# An antibody Fv against a Poribacteria nucleotidyl transferase domain protein

The target was the polymerase nucleotidyl transferase domain-containing protein from a Poribacteria bacterium.

Target sequence: MVDLKDIQATCDDIVREFAPLKIILFGSYADGTPTEDSDVDLLVVMPIPESQTRHQAVEIRRRIPRRFRMDVIVRSPEEIAYRVSHNDWFLREITQEGQVLYESVDAGMGPES

Starting Fv, numbered sequentially along VH and VL: VH: EVKLVESEGGLVQPGSSMKFSCTASGFIFSDYWMAWVRQVPGKGLEWVANIRRSGKKTDYLDSLKSRFIISRDNAKNILYLQMSSLKSEDTATYYCARTKLINVIDYWGQGTTLTVSS VL: DIVMTQSQKFMSTSVGDRVSVTCKASQNINKYLAWYQQKPGQSPKALIYSADVKFSGVPDRFTGSGSGTDFTLTINNVQSEDLAYFCQQVYSKKWTFGGGTKLEIK

Predicted complex (target, then binder):
């Protein structure tokens, strides 16, 4: 099973290199049922067009040091909102139940004034 | 600053019911999985239940599953533990807990004490 | 269930000493172990996750080590507030804790 510090380090690298809005852990690690063969499943929320999300996922896997096998999905906030409201149970499950590893200050808290 | 503050504890008789609340501040409550952990005199720390972000997914210690209900109100930033059919072995200090990296507890509440005694 | 054993319930020590608190798992848990500190009358506080990674703000005098079944929390320069230490396995979704080790400060 993947070391938890390696999951954290990978999250930190993605934040540094790509400045995402949010990173969510899902799948077997988030469900508490990982095996030795389980991939780490990450949703990376980024403000990019839907046509570019698969390429962005490839770029993340290519540029981030490989500490473990990971499955990366990239989606925009607008695409997530649209798909969740139109019965995409998969994205709904990830975004409503997945464990948030990172959220940018602007996306989560906003300025305090 | 992250804060987790449990409601006041008490002394109750066996068979009673009790509900604890935990008020969260200083973080985005709806982004986190939460849990209850109790510290039982003489037996140490014992996990009670956890709950995921929306409140729809929960897990319980098997022996407590029929009597304890964890819930959350994300609009009010409150975690709850409803306890029924209380027994003397439920006497403990109960802690609200925030988790990250799956089940690692990064913040513990102040704790609240339940005493179940005849 | 995975049983976590802290064989020493009490350890006598003095301010400035170096002590080692041990924790043993009943099966291999890789590095899925956390350490918590508890002062009298207070709630536990997070010290270490992944067996050897300190949480932010944890002083350098705390060091975690081990993997598999045998784990150690080393405390250098013991201070008067260093009172009780608990380990937790996070390997399974049925969480279990060690019984704790309390430092008795002279």
């Amino acid at each position: 099973m993947v070391d938890l510090k390696d999951i954290q380090a990978t999250c930190d690298d993605i934040v540094r290199e790509f400045a995402p809005l949010k990173i969510i852990l899902f799948g077997s690690y988030a469900d508490g049922t990982p095996t030795e063969d389980s991939d780490v499943d990450l949703l990376v929320v980024m403000p990019i067009p839907e046509s570019q999300t698969r390429h962005q996922a490839v770029e993340i896997r290519r540029r981030i040091p490989r500490r473990f096998r990971m499955d990366v999905i990239v989606r925009s906030p607008e695409e997530i909102a649209y798909r969740v409201s139109h019965n995409d149970w998969f994205l709904r499950e990830i975004t409503q139940e997945g464990q948030v590893l990172y959220e940018s200050v602007d996306a989560g808290m906003g300025p305090e004034s | 600053e992250v804060k987790l503050v449990e409601s006041e504890g008490g002394l109750v008789q066996p068979g009673s019911s009790m509900k604890f609340s935990c008020t969260a501040s200083g973080f985005i409550f709806s982004d986190y999985w939460m849990a209850w952990v109790r510290q039982v005199p003489g037996k140490g720390l014992e996990w009670v239940a956890n709950i995921r972000r929306s409140g729809k997914k929960t897990d319980y210690l098997d022996s407590l599953k029929s009597r304890f209900i964890i819930s959350r109100d994300n609009a009010k930033n409150i975690l709850y533990l409803q306890m029924s059919s209380l027994k003397s072995e439920d006497t403990a200090t109960y802690y609200c807990a925030r988790t990250k990296l799956i089940n690692v507890i990064d913040y513990w509440g102040q704790g609240t004490t339940l005493t179940v005694s005849s | 269930d995975i049983v976590m054993t802290q064989s020493q319930k009490f350890m006598s020590t003095s301010v400035g000493d170096r002590v080692s608190v041990t924790c043993k798992a009943s099966q291999n848990i890789n590095k899925y172990l956390a350490w918590y500190q508890q002062k009298p009358g207070q709630s536990p506080k997070a010290l270490i996750y992944s067996a050897d990674v300190k949480f932010s703000g944890v002083p350098d005098r705390f060091t975690g080590s081990g993997s598999g079944t045998d784990f150690t929390l080393t405390i250098n320069n013991v201070q008067s507030e260093d009172l009780a230490y608990f380990c937790q396995q996070v390997y399974s979704k049925k969480w279990t804790f060690g019984g704790g080790t309390k430092l008795e400060i002279k």

All structures and changes in binding described here were predicted by computation, and none was measured.

## 1. VL positions 31 and 49

The first variant had histidine in place of VL Lys31 and glutamine in place of VL Tyr49. The lysine had lain near the like-charged target Lys5, against which the tyrosine rested. The variant ranked far lower than the parent sequence and was dropped. No reliable pose emerged to explain why.

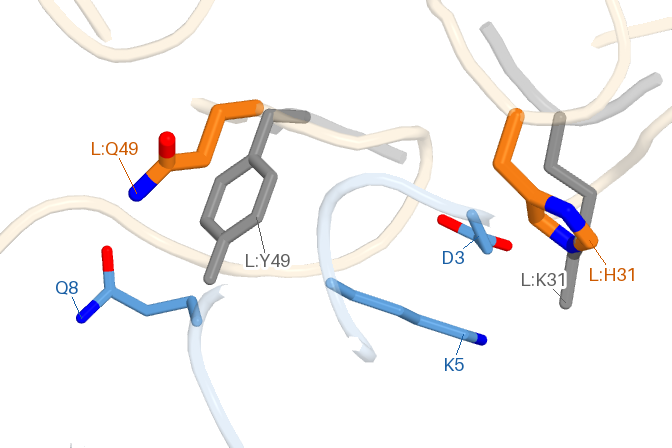
Mutations to VL His31 and Gln49 near target Asp3, Lys5 and Gln8, with old side chains gray, new ones orange and target residues blue. Here and below, any dashes link polar atoms that lie close in one sampled model; the text counts only contacts that most of the models share.

## 2. VH positions 31 and 99

Tyrosine went in place of both VH Asp31, which touched target Val100 near the like-charged Glu103, and VH Thr99, which grazed target Gln99. The calculation strongly disfavored the pair. VH Tyr31 hydrogen-bonded to target Glu103, but VH Tyr99 found no stable partner, and VH Leu101 lost its backbone hydrogen bond to target Gln99. The added bulk may have disturbed CDR-H3.

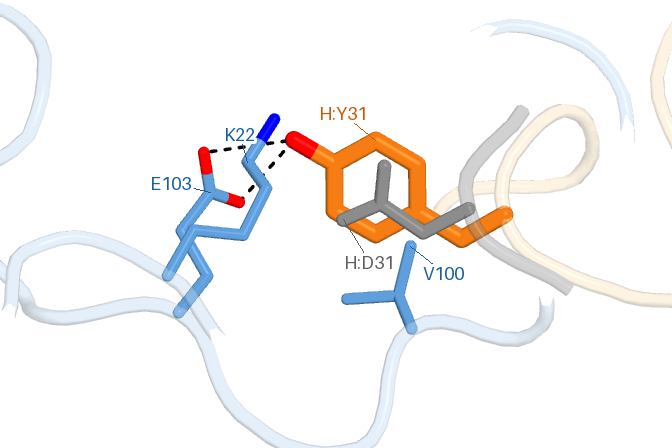
Tyrosine in place of VH Asp31, near target Lys22, Val100 and Glu103.

## 3. VL positions 31 and 91

Arginine was put in place of VL Lys31, near target Lys5, and isoleucine in place of VL Tyr91, which touched target Met1. This variant ranked higher and became the parent sequence. The isoleucine kept that contact, while the arginine formed a salt bridge with target Asp3. Its longer side chain and broad guanidinium group probably reached the carboxylate more easily than lysine had.

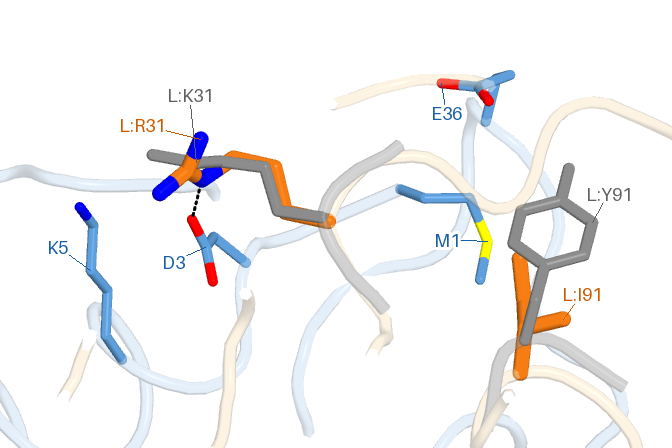
Mutations to VL Arg31 and Ile91, with target Met1, Asp3 and Lys5.

## 4. VH positions 31, 100 and 102

Asparagine went in place of VH Asp31, now salt-bridged to target Lys22, and isoleucine in place of VH Lys100, which grazed target Gln99. Methionine went in place of VH Ile102, which lay against target Leu25 and Tyr29. The predicted effect was negative. The asparagine hydrogen-bonded to target Glu103, but the methionine shifted to target Ala30, Asp31 and Gly32 and lost a backbone bond to Gln99. Leaving the hydrophobic patch was a plausible cost.

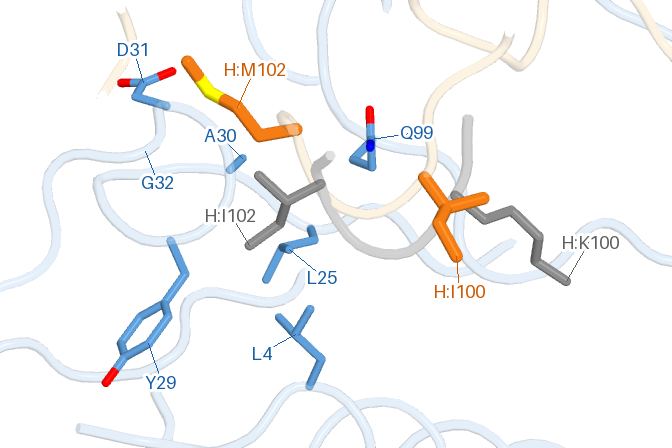
Mutations to VH Met102 and Ile100, with target Leu25, Tyr29, Ala30 and Gln99.

## 5. VL positions 30 and 50

This variant carried tyrosine in place of VL Asn30, which touched target Met1, and valine in place of VL Ser50, which hydrogen-bonded to target Asp3. The modelled interaction became much weaker. Although the tyrosine bonded to target Glu36, the valine rested on target Leu4 with no hydroxyl to offer Asp3. That polar loss may have outweighed the gains.

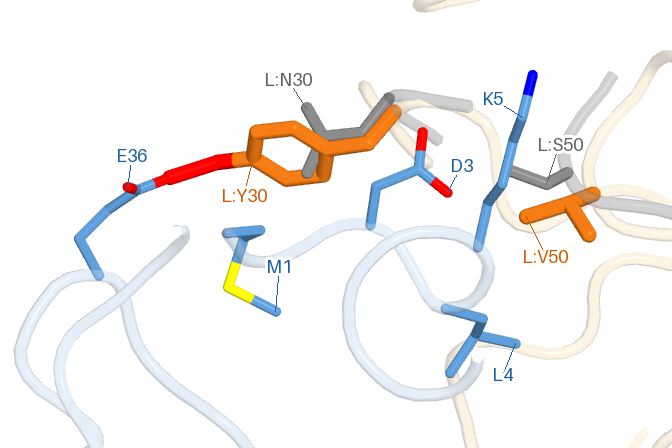
Mutations to VL Val50 and Tyr30, with target Met1, Asp3, Leu4 and Glu36.

## 6. VH position 31, VL positions 31 and 50

Histidine was tried in place of VH Asp31, the partner of target Lys22, with asparagine in place of VL Arg31 and isoleucine in place of VL Ser50, both partners of target Asp3. The combination ranked far lower. It gave no dependable structure, so the loss of these polar pairings was only a possible cause.

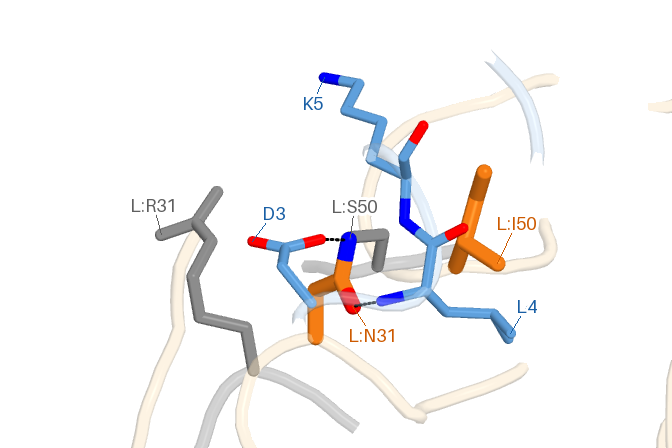
Mutations to VL Asn31 and Ile50, with target Asp3, Leu4 and Lys5.

## 7. VH positions 31 and 57, VL position 92

Asparagine went in place of VH Asp31 and tyrosine in place of VH Lys57, residues salt-bridged to target Lys22 and Glu93 respectively. Glycine went in place of VL Ser92, which had no lasting contact. The calculation favored this variant, and all three mutations were kept.

The asparagine hydrogen-bonded to target Glu103, presumably relieving charge repulsion. The tyrosine bonded to target Glu93 and lay against Glu97, while VH Lys56 took over the salt bridge. The glycine made a main-chain hydrogen bond with target Gly32. Any of these could have contributed.

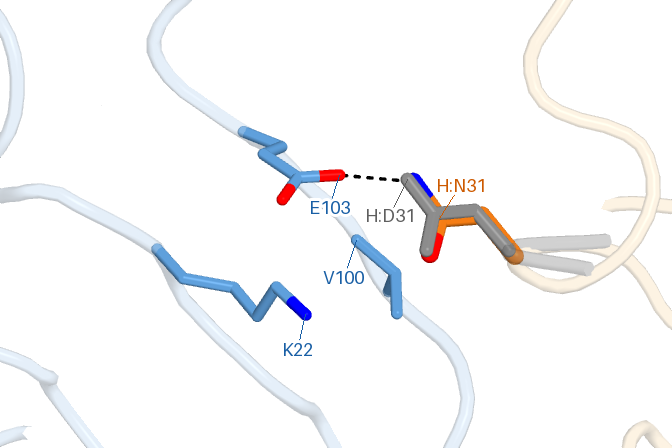
Asparagine in place of VH Asp31, near target Lys22, Val100 and Glu103.

## 8. VH positions 31, 54 and 57

The mutations were tyrosine in place of VH Asn31, arginine in place of VH Ser54 and histidine in place of VH Tyr57. The old residues had hydrogen-bonded to target Glu103, Glu97 and Glu93 respectively. The predicted effect was strongly negative. The tyrosine and arginine reached the target's C-terminal tail, but VL Gly92 lost its bond to target Gly32. Accommodating the larger side chains may have shifted the Fv.

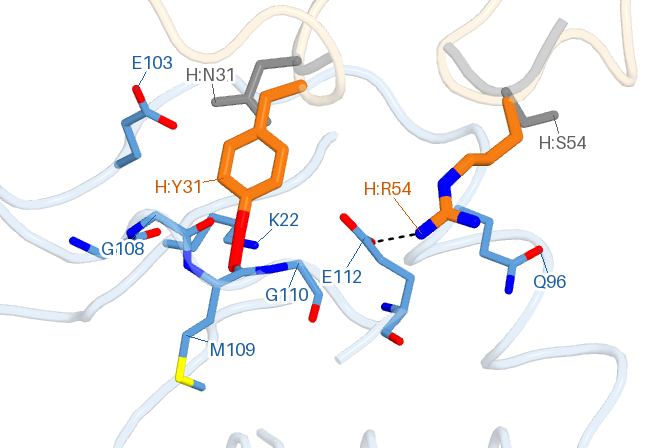
Mutations to VH Tyr31 and Arg54, with target Gln96, Glu103, Gly110 and Glu112.

## 9. VH positions 53 and 54

Serine went in place of VH Arg53, which hydrogen-bonded to the target backbone at Thr95 and Gly98, and histidine in place of VH Ser54, which bonded to target Glu97. The modelled interaction weakened. The histidine engaged target Gln96, but the new serine kept only a main-chain bond to Glu97, apparently being too short to replace arginine's network.

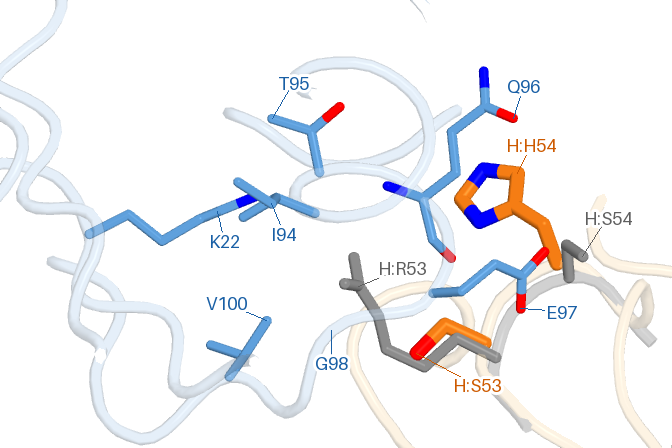
Mutations to VH Ser53 and His54, with target Thr95, Gln96, Glu97 and Gly98.

## 10. VH position 54, VL position 53

Threonine was put in place of both VH Ser54, bonded to target Glu97, and VL Val53, which touched target Lys5. The predicted effect was positive, making this the parent sequence. VH Thr54 kept the hydrogen bonds and added packing against target Gln96 and Glu97, whereas VL Thr53 only brushed target Lys5. Adding a methyl group while retaining the hydroxyl probably helped, though neither mutation was tested alone.

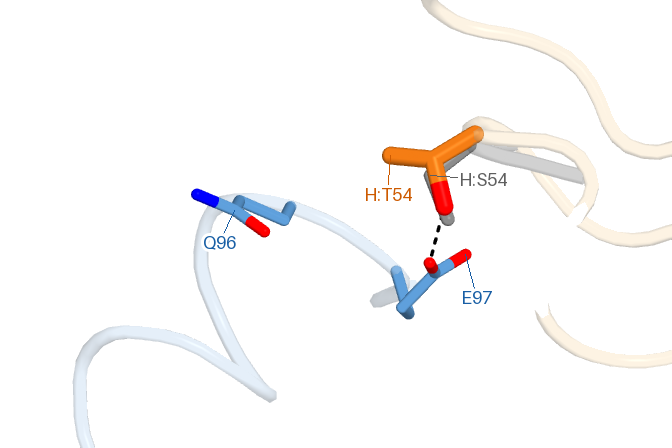
Threonine in place of VH Ser54, beside target Gln96 and Glu97.

## 11. VH positions 28, 33 and 100

This variant had threonine in place of VH Ile28, tyrosine in place of VH Trp33 and isoleucine in place of VH Lys100. The first had touched target Met109, the second had covered target Ala30, Gly98 and Gln99, and the third made only glancing contacts. The ranking was essentially unchanged, and the parent sequence stayed. The tyrosine covered target Gly98 and Gln99 and bonded to the nearby backbone, apparently doing much of tryptophan's work.

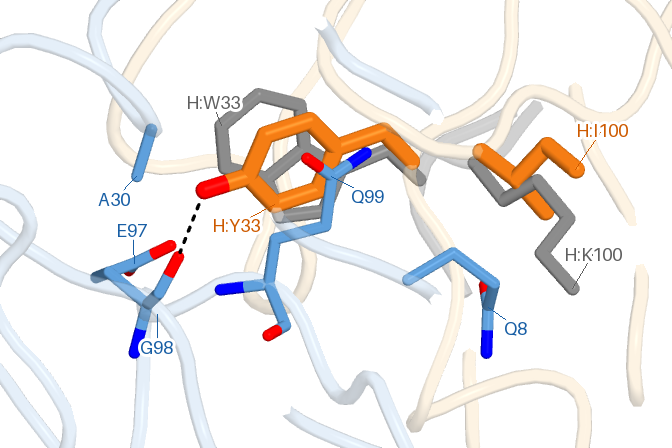
Mutations to VH Tyr33 and Ile100, with target Ala30, Glu97, Gly98 and Gln99.

## 12. VH position 105, VL position 31

Leucine went in place of VH Ile105, which had no persistent target contact, and lysine in place of VL Arg31, salt-bridged to target Asp3. The variant ranked lower. The lysine still touched that aspartate but formed no salt bridge, supporting the reading of variant 3, although an indirect effect of the leucine remained possible.

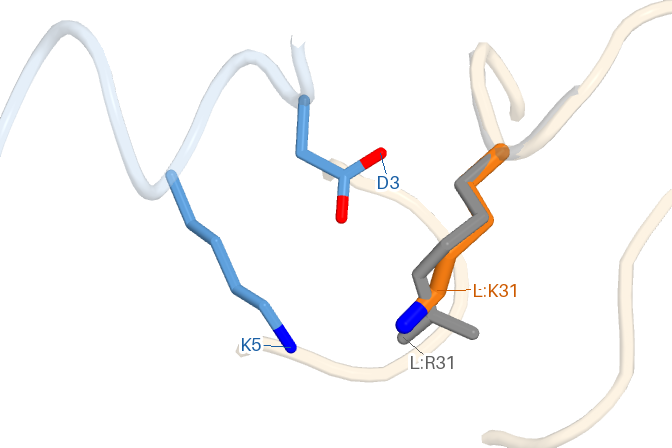
Lysine in place of VL Arg31, near target Asp3 and Lys5.

## 13. VH positions 53 and 57

Tyrosine was tried in place of VH Arg53, bonded to the target backbone, and histidine in place of VH Tyr57, bonded to target Glu93. The pair was heavily disfavored by the calculation. The new tyrosine still bonded to the backbone, but the histidine left target Glu93, and VH Trp33 and Thr54 lost their bonds to target Glu97. The ring may have fitted at its neighbors' expense.

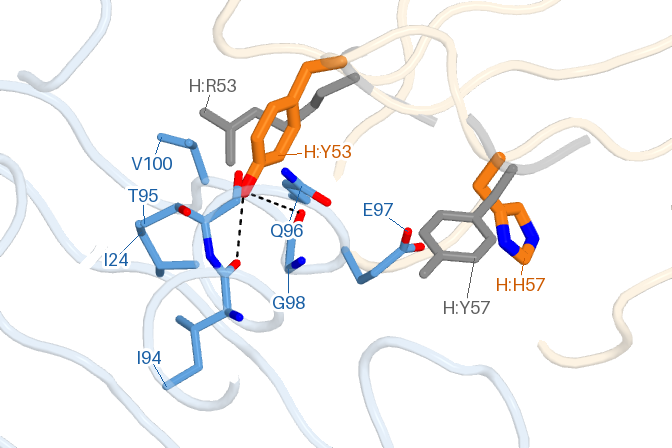
Mutations to VH Tyr53 and His57, with target Ile94, Thr95, Glu97 and Gly98.

## 14. VH positions 53 and 54

Tyrosine went in place of both VH Arg53 and VH Thr54, which together held the target from Thr95 to Gly98. The ranking fell steeply. No trustworthy pose was obtained, though two adjacent rings might have crowded this stretch.

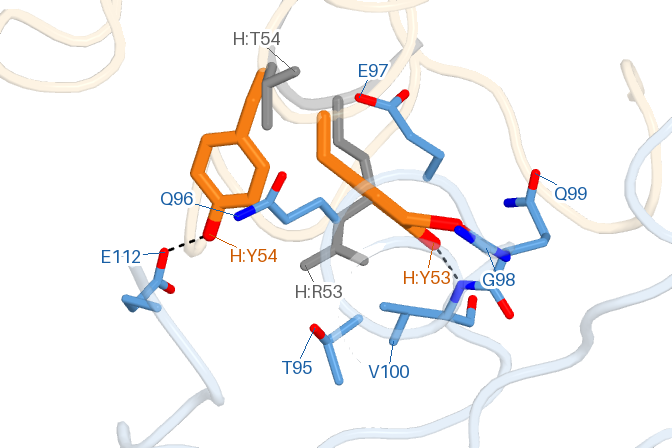
Mutations to VH Tyr53 and Tyr54, with target Thr95 through Val100.

## 15. VH positions 31 and 33, VL position 50

The variant combined lysine in place of VH Asn31, glutamine in place of VH Trp33 and tryptophan in place of VL Ser50. The originals had hydrogen-bonded to target Glu103, Glu97 and Asp3 respectively. The predicted effect was large and negative. With the pose uncertain, lost aromatic packing and crowding near target Asp3 remained conjectures.

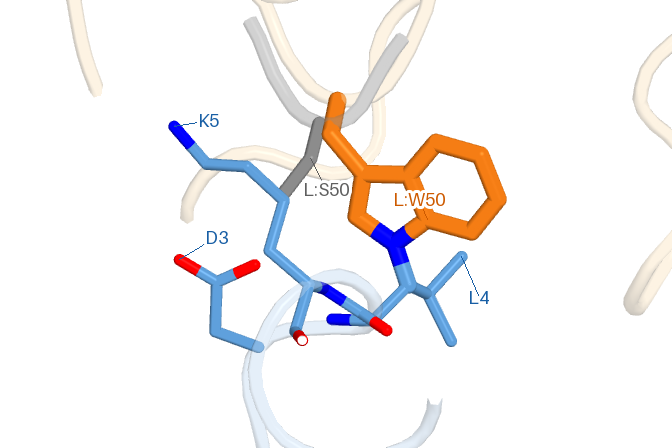
Tryptophan in place of VL Ser50, near target Asp3, Leu4 and Lys5.

## 16. VH positions 33 and 102

Phenylalanine went in place of VH Trp33, which covered target Ala30, Gly98 and Gln99, and valine in place of VH Ile102, which touched target Leu4 and Tyr29. The variant ranked about level with the parent sequence and was not adopted. The ring still covered target Gly98 and Gln99, and the valine kept a backbone bond to Gln99. VH Leu101 now met target Leu4, perhaps offsetting the lost packing.

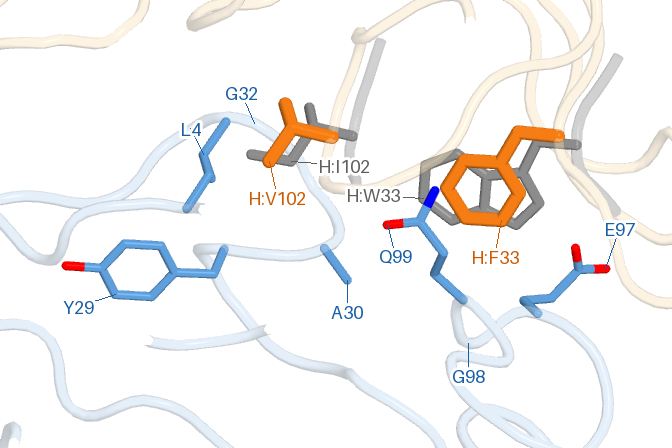
Mutations to VH Phe33 and Val102, with target Leu4, Tyr29, Gly98 and Gln99.

## 17. VH position 56, VL positions 32 and 49

Tyrosine was put in place of VH Lys56, salt-bridged to target Glu93. Threonine went in place of VL Tyr32 and asparagine in place of VL Tyr49, whose rings together covered target Met1, Val2, Leu4 and Lys5. The modelled interaction became far weaker. None of the replacements did more than graze the target, suggesting that both chains had lost useful contacts.

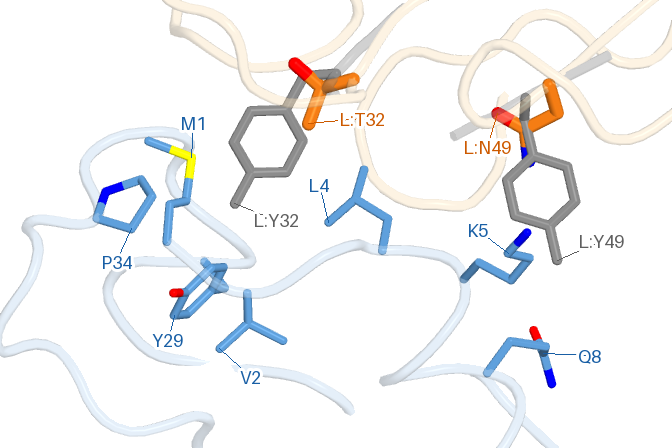
Mutations to VL Thr32 and Asn49, with target Met1, Val2, Leu4 and Lys5.

## The final design and the target's preferences

Variant 10 was the best overall and ranked far higher than the start, with a confidently predicted interface. It carried VH Asn31, Thr54 and Tyr57, and VL Arg31, Thr53, Ile91 and Gly92.

Final sequence: VH: EVKLVESEGGLVQPGSSMKFSCTASGFIFSNYWMAWVRQVPGKGLEWVANIRRTGKYTDYLDSLKSRFIISRDNAKNILYLQMSSLKSEDTATYYCARTKLINVIDYWGQGTTLTVSS VL: DIVMTQSQKFMSTSVGDRVSVTCKASQNINRYLAWYQQKPGQSPKALIYSADTKFSGVPDRFTGSGSGTDFTLTINNVQSEDLAYFCQQVIGKKWTFGGGTKLEIK

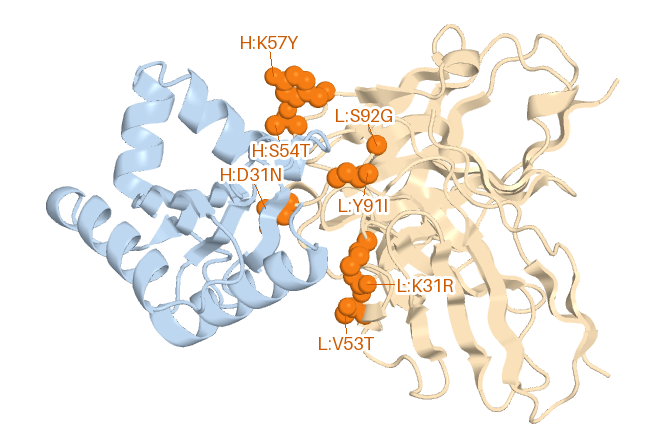
The final complex, with the target pale blue, the binder pale orange and side chains differing from the start as orange spheres.

Along the target segment from Glu93 to Glu103, the predictions favored hydrogen-bond donors of suitable size: VH Asn31, Arg53, Thr54 and Tyr57, supported by a salt bridge from VH Lys56. VH position 33 tolerated each aromatic residue tried, and VH position 102 appeared to suit a branched aliphatic one. At the target's N-terminus, the favored designs paired target Asp3 with VL Arg31 and Ser50 and kept the rings of VL Tyr32 and Tyr49.

Variants that put hydrophobic bulk at VL position 50, removed those rings, replaced VH Arg53 or put large residues at VH position 54 were all disfavored. Because the mutations came in groups, these preferences were inferences, but together they favored modest additions that preserved existing hydrogen bonds.